Self-Test: What Makes a Nanobody Suit a Winged Helix-Turn-Helix Domain

The target is a winged helix-turn-helix domain-containing protein from Streptomyces.

Target sequence, numbered sequentially: SVGVSSTVRPPLRYGDLELDETTYSVHRAGRTVELTPTEYALLRFLVRNAGRTVPKEQLLRHVWQYEHTPPESTVVETYISYLRRKLAALGPPLITTRRGVGYGLA

Starting nanobody, the first reference, also numbered sequentially: QVQLQESGGGLVQAGGSLRLSCAASAALSRLIDYGWYRQAPGKERAAAAAANRYGLILAADSVKGRFTISRDNAKNTVYLQMNSLKPEDTAVYYCAAALASDPPTWYWGQGTQVTVSS

Predicted complex (target, then binder):
């Protein structure tokens, strides 16, 4: 750098997906995807765990900060559906479901 | 529908403080996600600080330690406390929120100008 201090971190990337960790902006194939804080945190966690299937309980703990999981909670499924919908506008499906195991990236 | 009305913007000298307020037309208990976004001239609108009802807080690196997002359910208001303001914080600040309804929709306020002079 030319003597100007900057705390810029490189963005997280997965295929055509780019997450900026300093501004919390998200782009897919160069186009902006407007996510809420919860949607951003969910997507970021999946990207950080690319190559793994993340169990629902782990998502609840790390994204929703639940210490106790209600037996009937559907919040994870709901937010996965939101992410799928927003991402599908810009490209092929990225988020996978493994029944009985959890969620990941294709 | 949710209507959001920002207030508290204005002109302030570097090093000063401002507190932005965002009055919501729906009870804050119904908001899942909320936050403050800003747009400086020639830049994309970007998060300054945002939160959800479950305790998640996201703050841009450029404002960490200086800006604090909070809410007051009794007053139906979301706040952004901005301390140690710098000229690069100059921007239009927008309140945004999402309800639990399906599908989620970001509702936006009209924005309030914050100008930080040196």
């Amino acid at each position: 750098s030319v003597g100007v201090s900057s705390t810029v971190r490189p963005p997280l990337r997965y295929g055509d997906l780019e997450l900026d960790e300093t501004t919390y902006s998200v782009h897919r194939a160069g186009r902006t995807v407007e996510l809420t804080p919860t949607e951003y945190a969910l997507l970021r966690f999946l990207v950080r765990n690319a190559g793994r299937t993340v169990p629902k309980e782990q998502l609840l703990r790390h994204v929703w900060q639940y210490e106790h999981t209600p037996p009937e909670s559907t919040v994870v499924e709901t937010y996965i559906s939101y992410l799928r919908r927003k991402l599908a506008a810009l490209g092929p499906p990225l988020i996978t479901t493994r029944r009985g195991v959890g969620y990941g990236l294709a | 529908q949710v209507q959001l009305q920002e207030s508290g913007g204005g002109l302030v000298q570097a090093g000063g403080s401002l507190r932005l307020s965002c009055a919501a037309s729906a009870a804050l208990s119904r908001l899942i996600d909320y936050g403050w976004y800003r747009q400086a001239p020639g830049k994309e609108r970007a998060a300054a600080a945002a939160a959800n009802r479950y305790g998640l807080i996201l703050a841009a690196d450029s404002v960490k330690g200086r800006f604090t997002i909070s809410r007051d359910n009794a007053k139906n208001t979301v706040y952004l406390q901005m301390n140690s303001l710098k000229p690069e914080d100059t921007a239009v600040y927008y309140c945004a929120a999402a309800l639990a309804s399906d599908p989620p929709t970001w509702y936006w306020g009209q924005g309030t100008q914050v100008t930080v002079s040196s």

Every structure below, and every gain, loss or lack of effect, is a computed estimate and not a laboratory measurement.

Q: Do the changes Y to P at position 34 (CDR1), A to L at position 51 (CDR2) and D to L at position 102 (CDR3) together impair binding of this binder to the target?

A: Yes, binding is predicted to be severely impaired, and the reference stays. In the reference, binder D102 forms a salt bridge with the target's R85, while Y34 and A51 only skim P37. In the mutant, L102 rests against Y82 and R85 without the charge pairing, P34 and L51 have no steady contact, and N52 loses its hydrogen bond to T38. Three changes arrive together, so the blame cannot be divided among them.

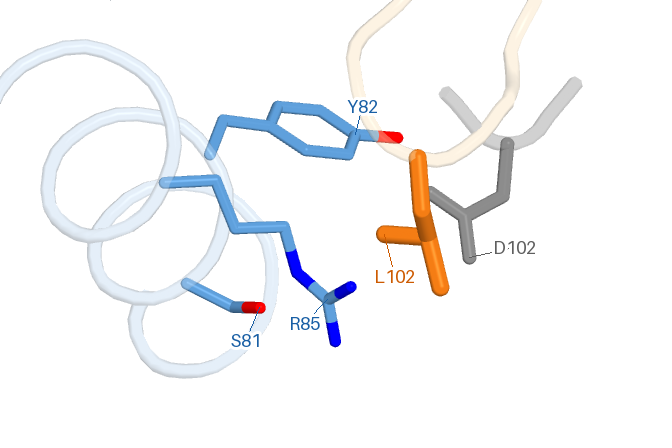
Close-up of D to L at position 102, with the old side chain gray, the new one orange and target residues S81, Y82 and R85 blue; the old binder is laid onto the new pose. These views use one predicted model apiece and draw its polar contacts as dashes; the description keeps to bonds found in a majority of the models.

Q: Does D to V at position 102 (CDR3) strengthen or weaken the complex with the target?

A: It does neither, by prediction, and the reference stays. The salt bridge from D102 to the target's R85 disappears, but V102 sits against the ring of Y82, and binder Y54 gains a contact with P71. Nonpolar contact probably makes up for the lost charge pairing. That makes the missing salt bridge a less likely main cause of the previous mutant's collapse.

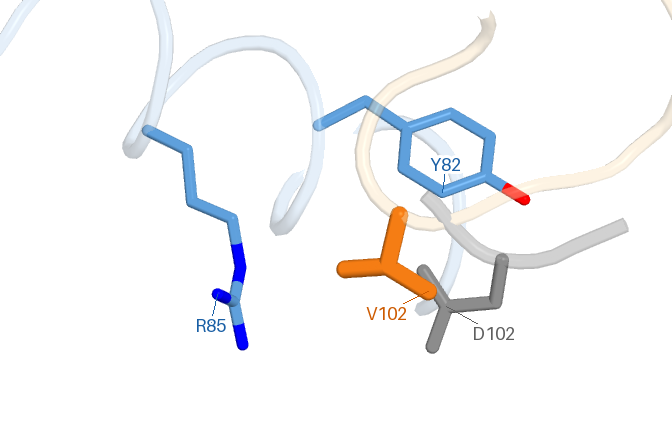
Close-up of D to V at position 102, with target residues Y82 and R85.

Q: How should the A to V variant at position 98 (CDR3) be ranked against the reference in binding the target?

A: Above the reference, according to the prediction, so it becomes the new reference. A98 only grazes the target's T36, whereas V98 makes a steady contact with it. Binder D33 gives up its own hydrogen bond and contact with T36, yet the result is still better. The likely reason is size: valine offers more nonpolar surface than alanine.

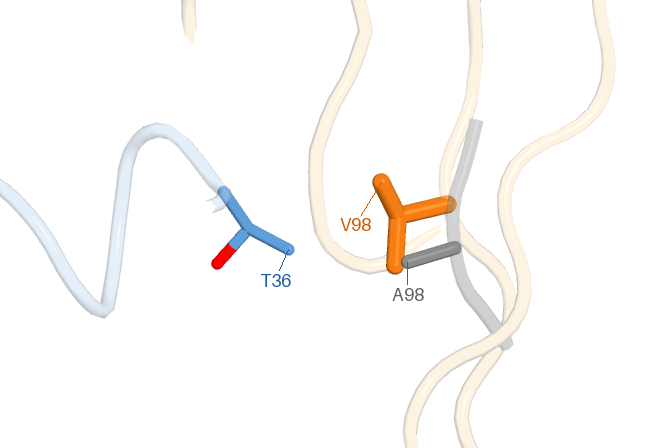
Close-up of A to V at position 98, with target residue T36.

Q: Does the variant with Y to F at position 54 (CDR2), P to E at position 104 and W to I at position 106 (both CDR3) weaken or strengthen the association of the binder with the target?

A: It strengthens it, in the computed ranking, and all three changes are carried forward. F54 keeps the contact with the target's W64 and adds Y66. E104 still touches Y82, as P104 does, and adds a salt bridge with R85 and a backbone hydrogen bond to K86, though it also lies near the like-charged E39. I106 trades W106's contact with P37 for one with E34, and keeps T36. Elsewhere, binder E44 gains a hydrogen bond to H27, and P103 a contact with Y82. The opposite charges of E104 and R85 may help, but nothing here isolates any one change.

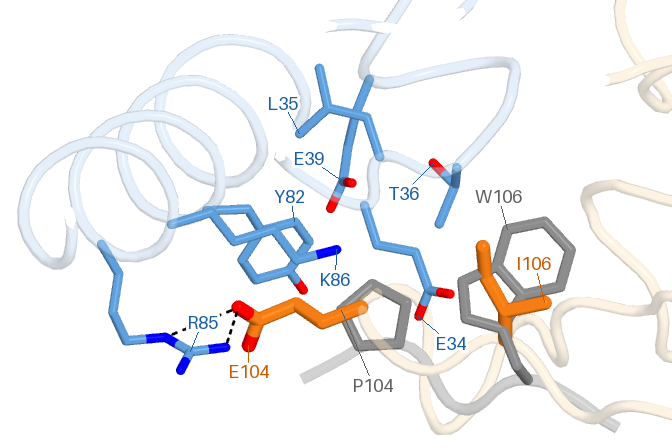
Close-up of P to E at position 104 and W to I at position 106, with target residues E34, L35, T36, E39, Y82, R85 and K86.

Q: Would L to G at position 58 (CDR2) leave the binder binding the target any differently from the reference?

A: Yes, more weakly, by prediction, so the reference stays. L58 lies against the target's Y24 and P37; G58 only brushes Y24. Binder N52 also loses its hydrogen bond to T38, E44 one to T32, and L56 its contact with P37. New contacts from F54 to Q65 and from I57 to P37 do not make up the difference. Glycine has no side chain to fill the nonpolar spot that leucine occupies, which probably accounts for much of the loss.

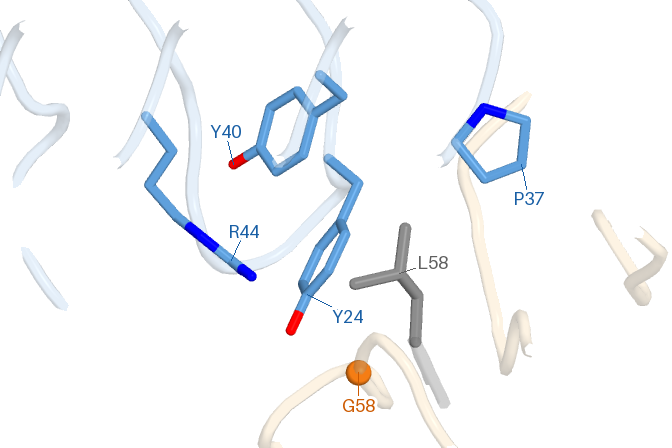
Close-up of L to G at position 58, with target residues Y24, P37, Y40 and R44.

Q: Do D to F at position 33 (CDR1), E to W at position 104 and I to K at position 106 (both CDR3) together impair binding of this binder to the target?

A: Yes, binding is predicted to be severely impaired, and the reference stays. In the reference, D33 touches the target's P37 and hydrogen-bonds to T38, both to its side chain and to its backbone. E104 holds R85, Y82 and K86, and I106 rests on E34 and T36. The mutant's modelled placement is too uncertain for its contacts to be read. Phenylalanine cannot replace the hydrogen bonds of D33's side chain, which may contribute, but the three changes are not separated.

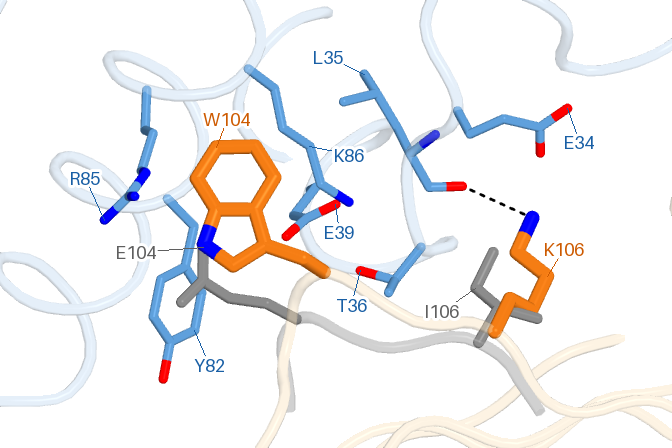
Close-up of E to W at position 104 and I to K at position 106, with target residues E34, L35, T36, E39, Y82, R85 and K86.

Q: Do L to I at position 31 (CDR1) and L to D at position 99 (CDR3) together strengthen or weaken the complex with the target?

A: They strengthen it, by prediction, and both are carried into the new reference. Neither position has a steady target contact before or after. The one recorded difference is that binder E104 no longer sits close to the like-charged E39 of the target. That may ease some repulsion, but the contacts do not really explain the gain.

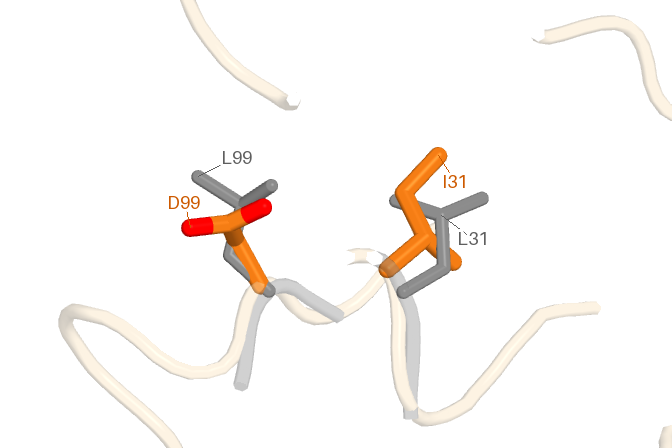
Close-up of L to I at position 31 and L to D at position 99, with no target residue close enough to be drawn.

Q: How should the variant with A to F at position 51, G to L at position 55 and L to R at position 58 (all CDR2) be ranked against the reference in binding the target?

A: Far below the reference, in the computed ranking, so the reference stays. A51 and G55 have only slight contact with the target's P37 and Q65, while L58 lies against Y24 and P37. No reliable placement is modelled for the mutant, so its new contacts are unknown. Putting a charged arginine where leucine meets nonpolar surface is a plausible problem, but the two bulkier side chains could matter as well.

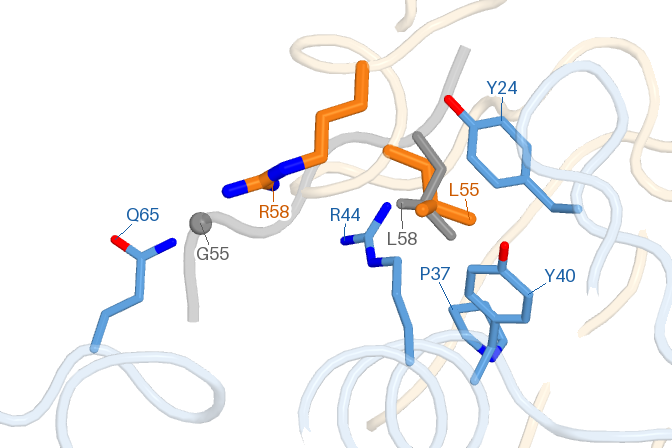
Close-up of L to R at position 58 and G to L at position 55, laid onto the earlier design's pose, with target residues Y24, P37, Y40, R44 and Q65.

Q: Does the variant with I to R at position 32, D to S at position 33 (both CDR1) and F to Y at position 54 (CDR2) weaken or strengthen the association of the binder with the target?

A: It weakens it greatly, by prediction, and the reference stays. The binder settles in a different pose. R32, replacing an isoleucine that scarcely meets Y79, forms a salt bridge with the target's E67. S33 hydrogen-bonds to E67 instead of T38, and Y54 engages Q65 instead of W64 and Y66. The new polar contacts apparently do not repay what the old pose provides, though no single change can be blamed.

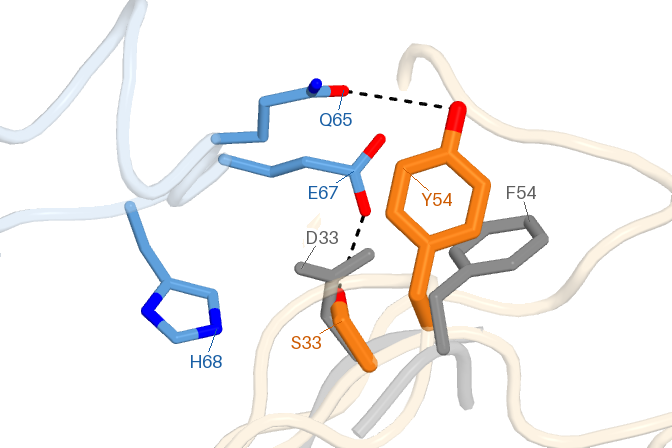
Close-up of D to S at position 33 and F to Y at position 54, the old binder laid onto the new pose, with target residues Q65, E67 and H68.

Q: Would T to G at position 105 (CDR3) leave the binder binding the target any differently from the reference?

A: No, essentially no differently, by prediction, and the reference stays. Position 105 has no steady target contact with either residue, which fits the result. Elsewhere, the backbone of binder L56 gains a hydrogen bond to Q65, while D61 loses its backbone pairing and its contact with T22.

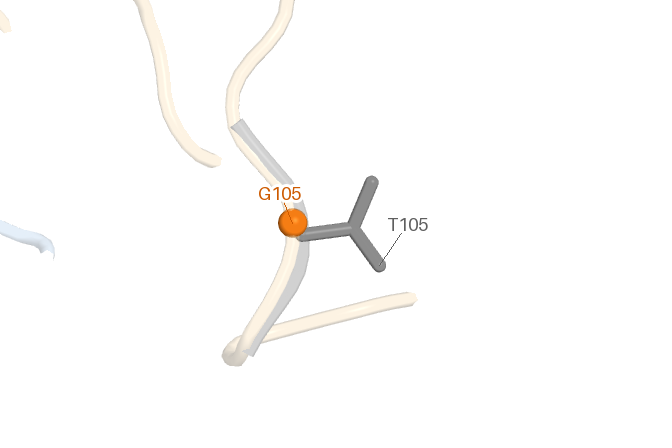
Close-up of T to G at position 105, with no target residue close enough to be drawn.

Q: Do D to S at position 33, Y to M at position 34 (both CDR1) and I to K at position 106 (CDR3) together impair binding of this binder to the target?

A: Yes, binding is predicted to be severely impaired, and the reference stays. The changes put at risk D33's hydrogen bonds to the target's T38 and I106's contacts with E34 and T36; Y34 has only a slight contact with P37. The mutant's pose is not modelled reliably enough to show what replaces them. Serine is polar but shorter than aspartate and uncharged, so it may be a poor substitute, though the lysine could be equally to blame.

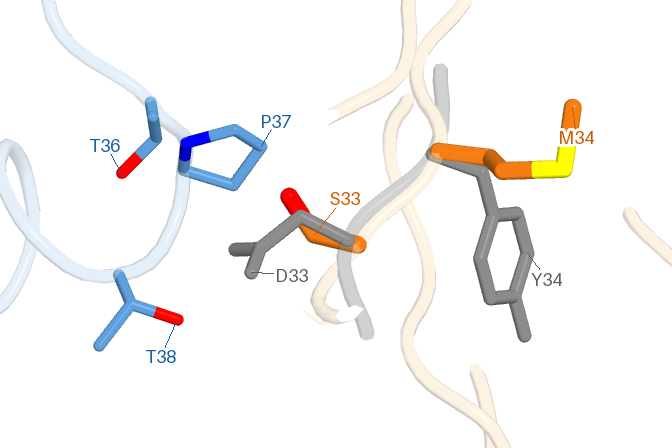
Close-up of D to S at position 33 and Y to M at position 34, laid onto the earlier design's pose, with target residues T36, P37 and T38.

Q: Do A to L at position 50, F to Y at position 54 (both CDR2) and P to T at position 103 (CDR3) together strengthen or weaken the complex with the target?

A: They do neither, by prediction, and the reference stays. L50 still meets the target's P37, Y54 keeps W64 but loses Y66, and T103 keeps Y82 and adds a hydrogen bond to it. Binder L58 gains Y40, while E44 loses H27, and A46 and A47 lose their links to T23. Gains and losses may cancel, so small opposing effects could be hidden here.

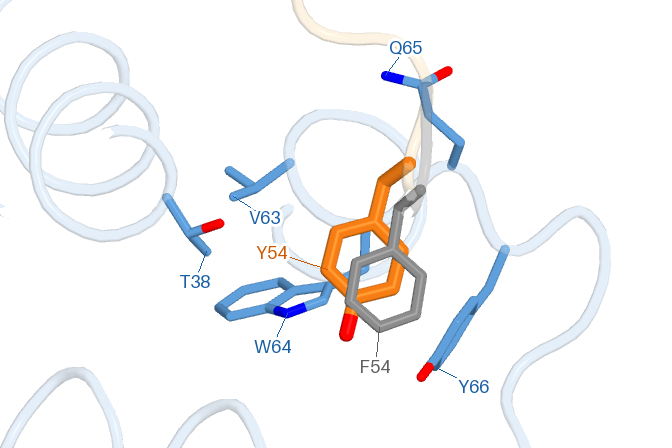
Close-up of F to Y at position 54, with target residues T38, V63, W64, Q65 and Y66.

Q: How should the variant with Y to T at position 34 (CDR1), L to R at position 58 (CDR2) and P to R at position 103 (CDR3) be ranked against the reference in binding the target?

A: Far below the reference, by prediction, so the reference stays. T34 meets the target's P37 as slightly as Y34 does, and R103 still touches Y82. R58 keeps Y24 and gains Y40 but loses P37. Binder N52 loses its hydrogen bond to T38, E44 its bond to H27, and L56 its contact with P37, which I57 now touches; E104 again nears E39. Arginine's charge probably suits this nonpolar spot less well than leucine, but the changes are not separated.

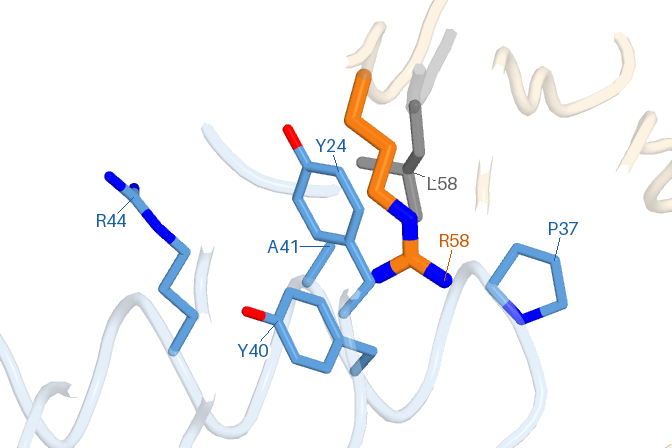
Close-up of L to R at position 58, with target residues Y24, P37, Y40, A41 and R44.

Q: Does the I to G variant at position 106 (CDR3) weaken or strengthen the association of the binder with the target?

A: It weakens it, by prediction, and the reference stays. I106 rests against the target's E34 and T36; G106 has no steady contact, and binder W108 loses its contact with E34 too. With only one change made, the likely cause is the missing side chain.

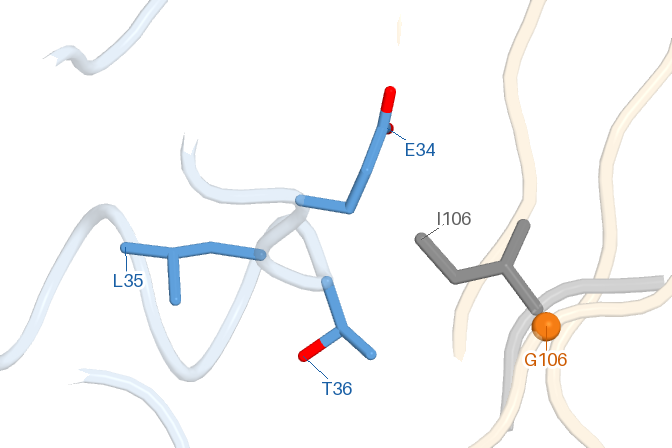
Close-up of I to G at position 106, with target residues E34, L35 and T36.

Q: Would I to P at position 32, D to Y at position 33 (both CDR1) and N to S at position 52 (CDR2) leave the binder binding the target any differently from the reference?

A: Yes, far more weakly, by prediction, so the reference stays. D33 and N52 both hydrogen-bond to the target's T38 in the reference, while I32 only grazes Y79. The mutant has no dependable modelled pose, so its contacts cannot be compared. Disturbing two partners of T38 at once may be costly, but the proline could also contribute.

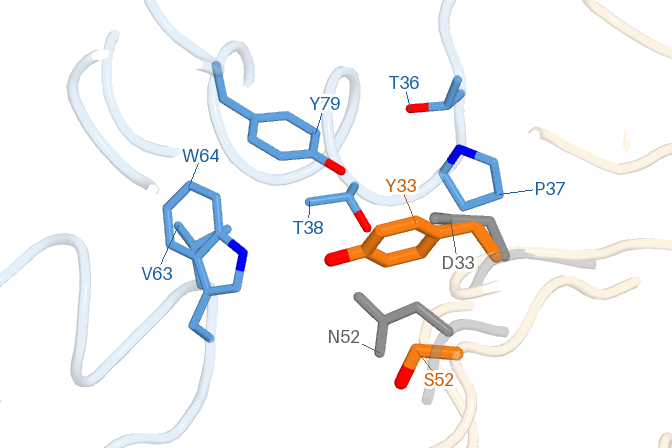
Close-up of D to Y at position 33 and N to S at position 52, laid onto the earlier design's pose, with target residues T36, P37, T38, V63, W64 and Y79.

Q: Does D to Y at position 102 (CDR3) impair binding of this binder to the target?

A: No; binding is predicted to be left intact, and the reference stays. In the current reference, D102 no longer has a steady target contact, and Y102 makes none either. With nothing at the interface gained or lost, a neutral result is unsurprising.

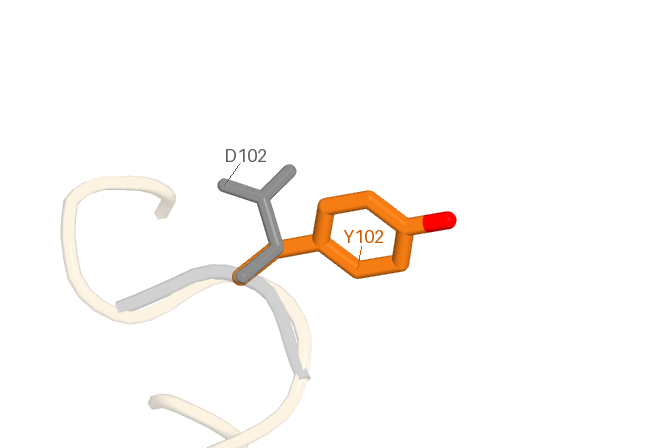
Close-up of D to Y at position 102, with no target residue close enough to be drawn.

Q: Does E to I at position 104 (CDR3) strengthen or weaken the complex with the target?

A: It does neither, by prediction, and the reference stays. I104 loses the salt bridge with the target's R85 but keeps the contact with Y82 and the backbone hydrogen bond to K86. Binder W108 also gains a hydrogen bond to E34. The retained and new contacts may offset the lost charge pairing, so E104's charge looks helpful at most, not essential.

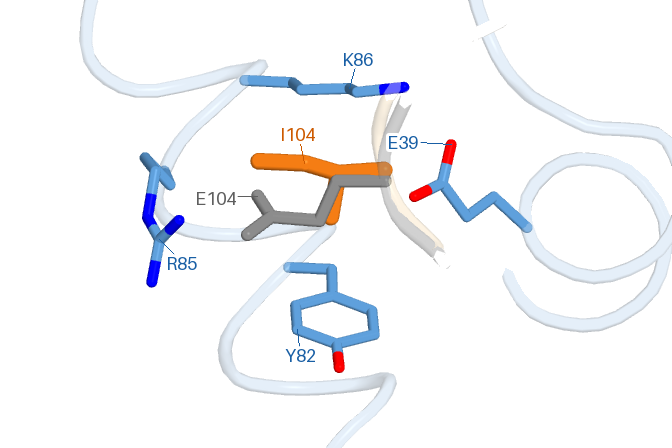
Close-up of E to I at position 104, with target residues E39, Y82, R85 and K86.

The best design overall is therefore the reference that carries L31I, Y54F, A98V, L99D, P104E and W106I. It is predicted to bind far better than the starting nanobody, and its modelled interface is confident.

Final design: QVQLQESGGGLVQAGGSLRLSCAASAALSRIIDYGWYRQAPGKERAAAAAANRFGLILAADSVKGRFTISRDNAKNTVYLQMNSLKPEDTAVYYCAAVDASDPETIYWGQGTQVTVSS

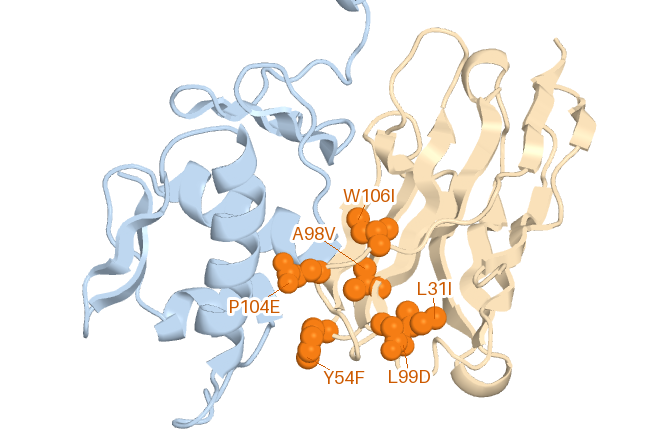
The whole final complex, with the target pale blue, the binder pale orange, and the side chains that differ from the start shown as orange spheres.

What does this target want from a binder? The predictions favor a nonpolar core around the target's P37, with polar anchoring at T38 beside it. Position 58 needs a leucine-like side chain against Y24 and P37: glycine alone weakens binding, and arginine appears only in mutants that fare far worse. Position 106 favors isoleucine against E34 and T36; glycine alone is worse, and lysine occurs only in failing combinations. Position 98 gains from valine over alanine at T36.

Aspartate at 33 is best kept for its hydrogen bonds to T38. Every mutant that replaces it is predicted to do far worse, though always with other changes present. Asparagine at 52 also reaches T38, and its one replacement comes in such a combination. Position 54 suits an aromatic residue near W64, and phenylalanine and tyrosine both appear in designs that hold up.

Other positions are more forgiving. Position 102 accepts aspartate, valine or tyrosine, position 104 accepts glutamate or isoleucine beside Y82, and position 105 accepts glycine. The gain from changing 31 and 99 together remains unexplained by contacts. The main things to avoid, as far as these predictions go, are removing the side chain at 58 or 106, placing a positive charge at either, and giving up the aspartate at 33.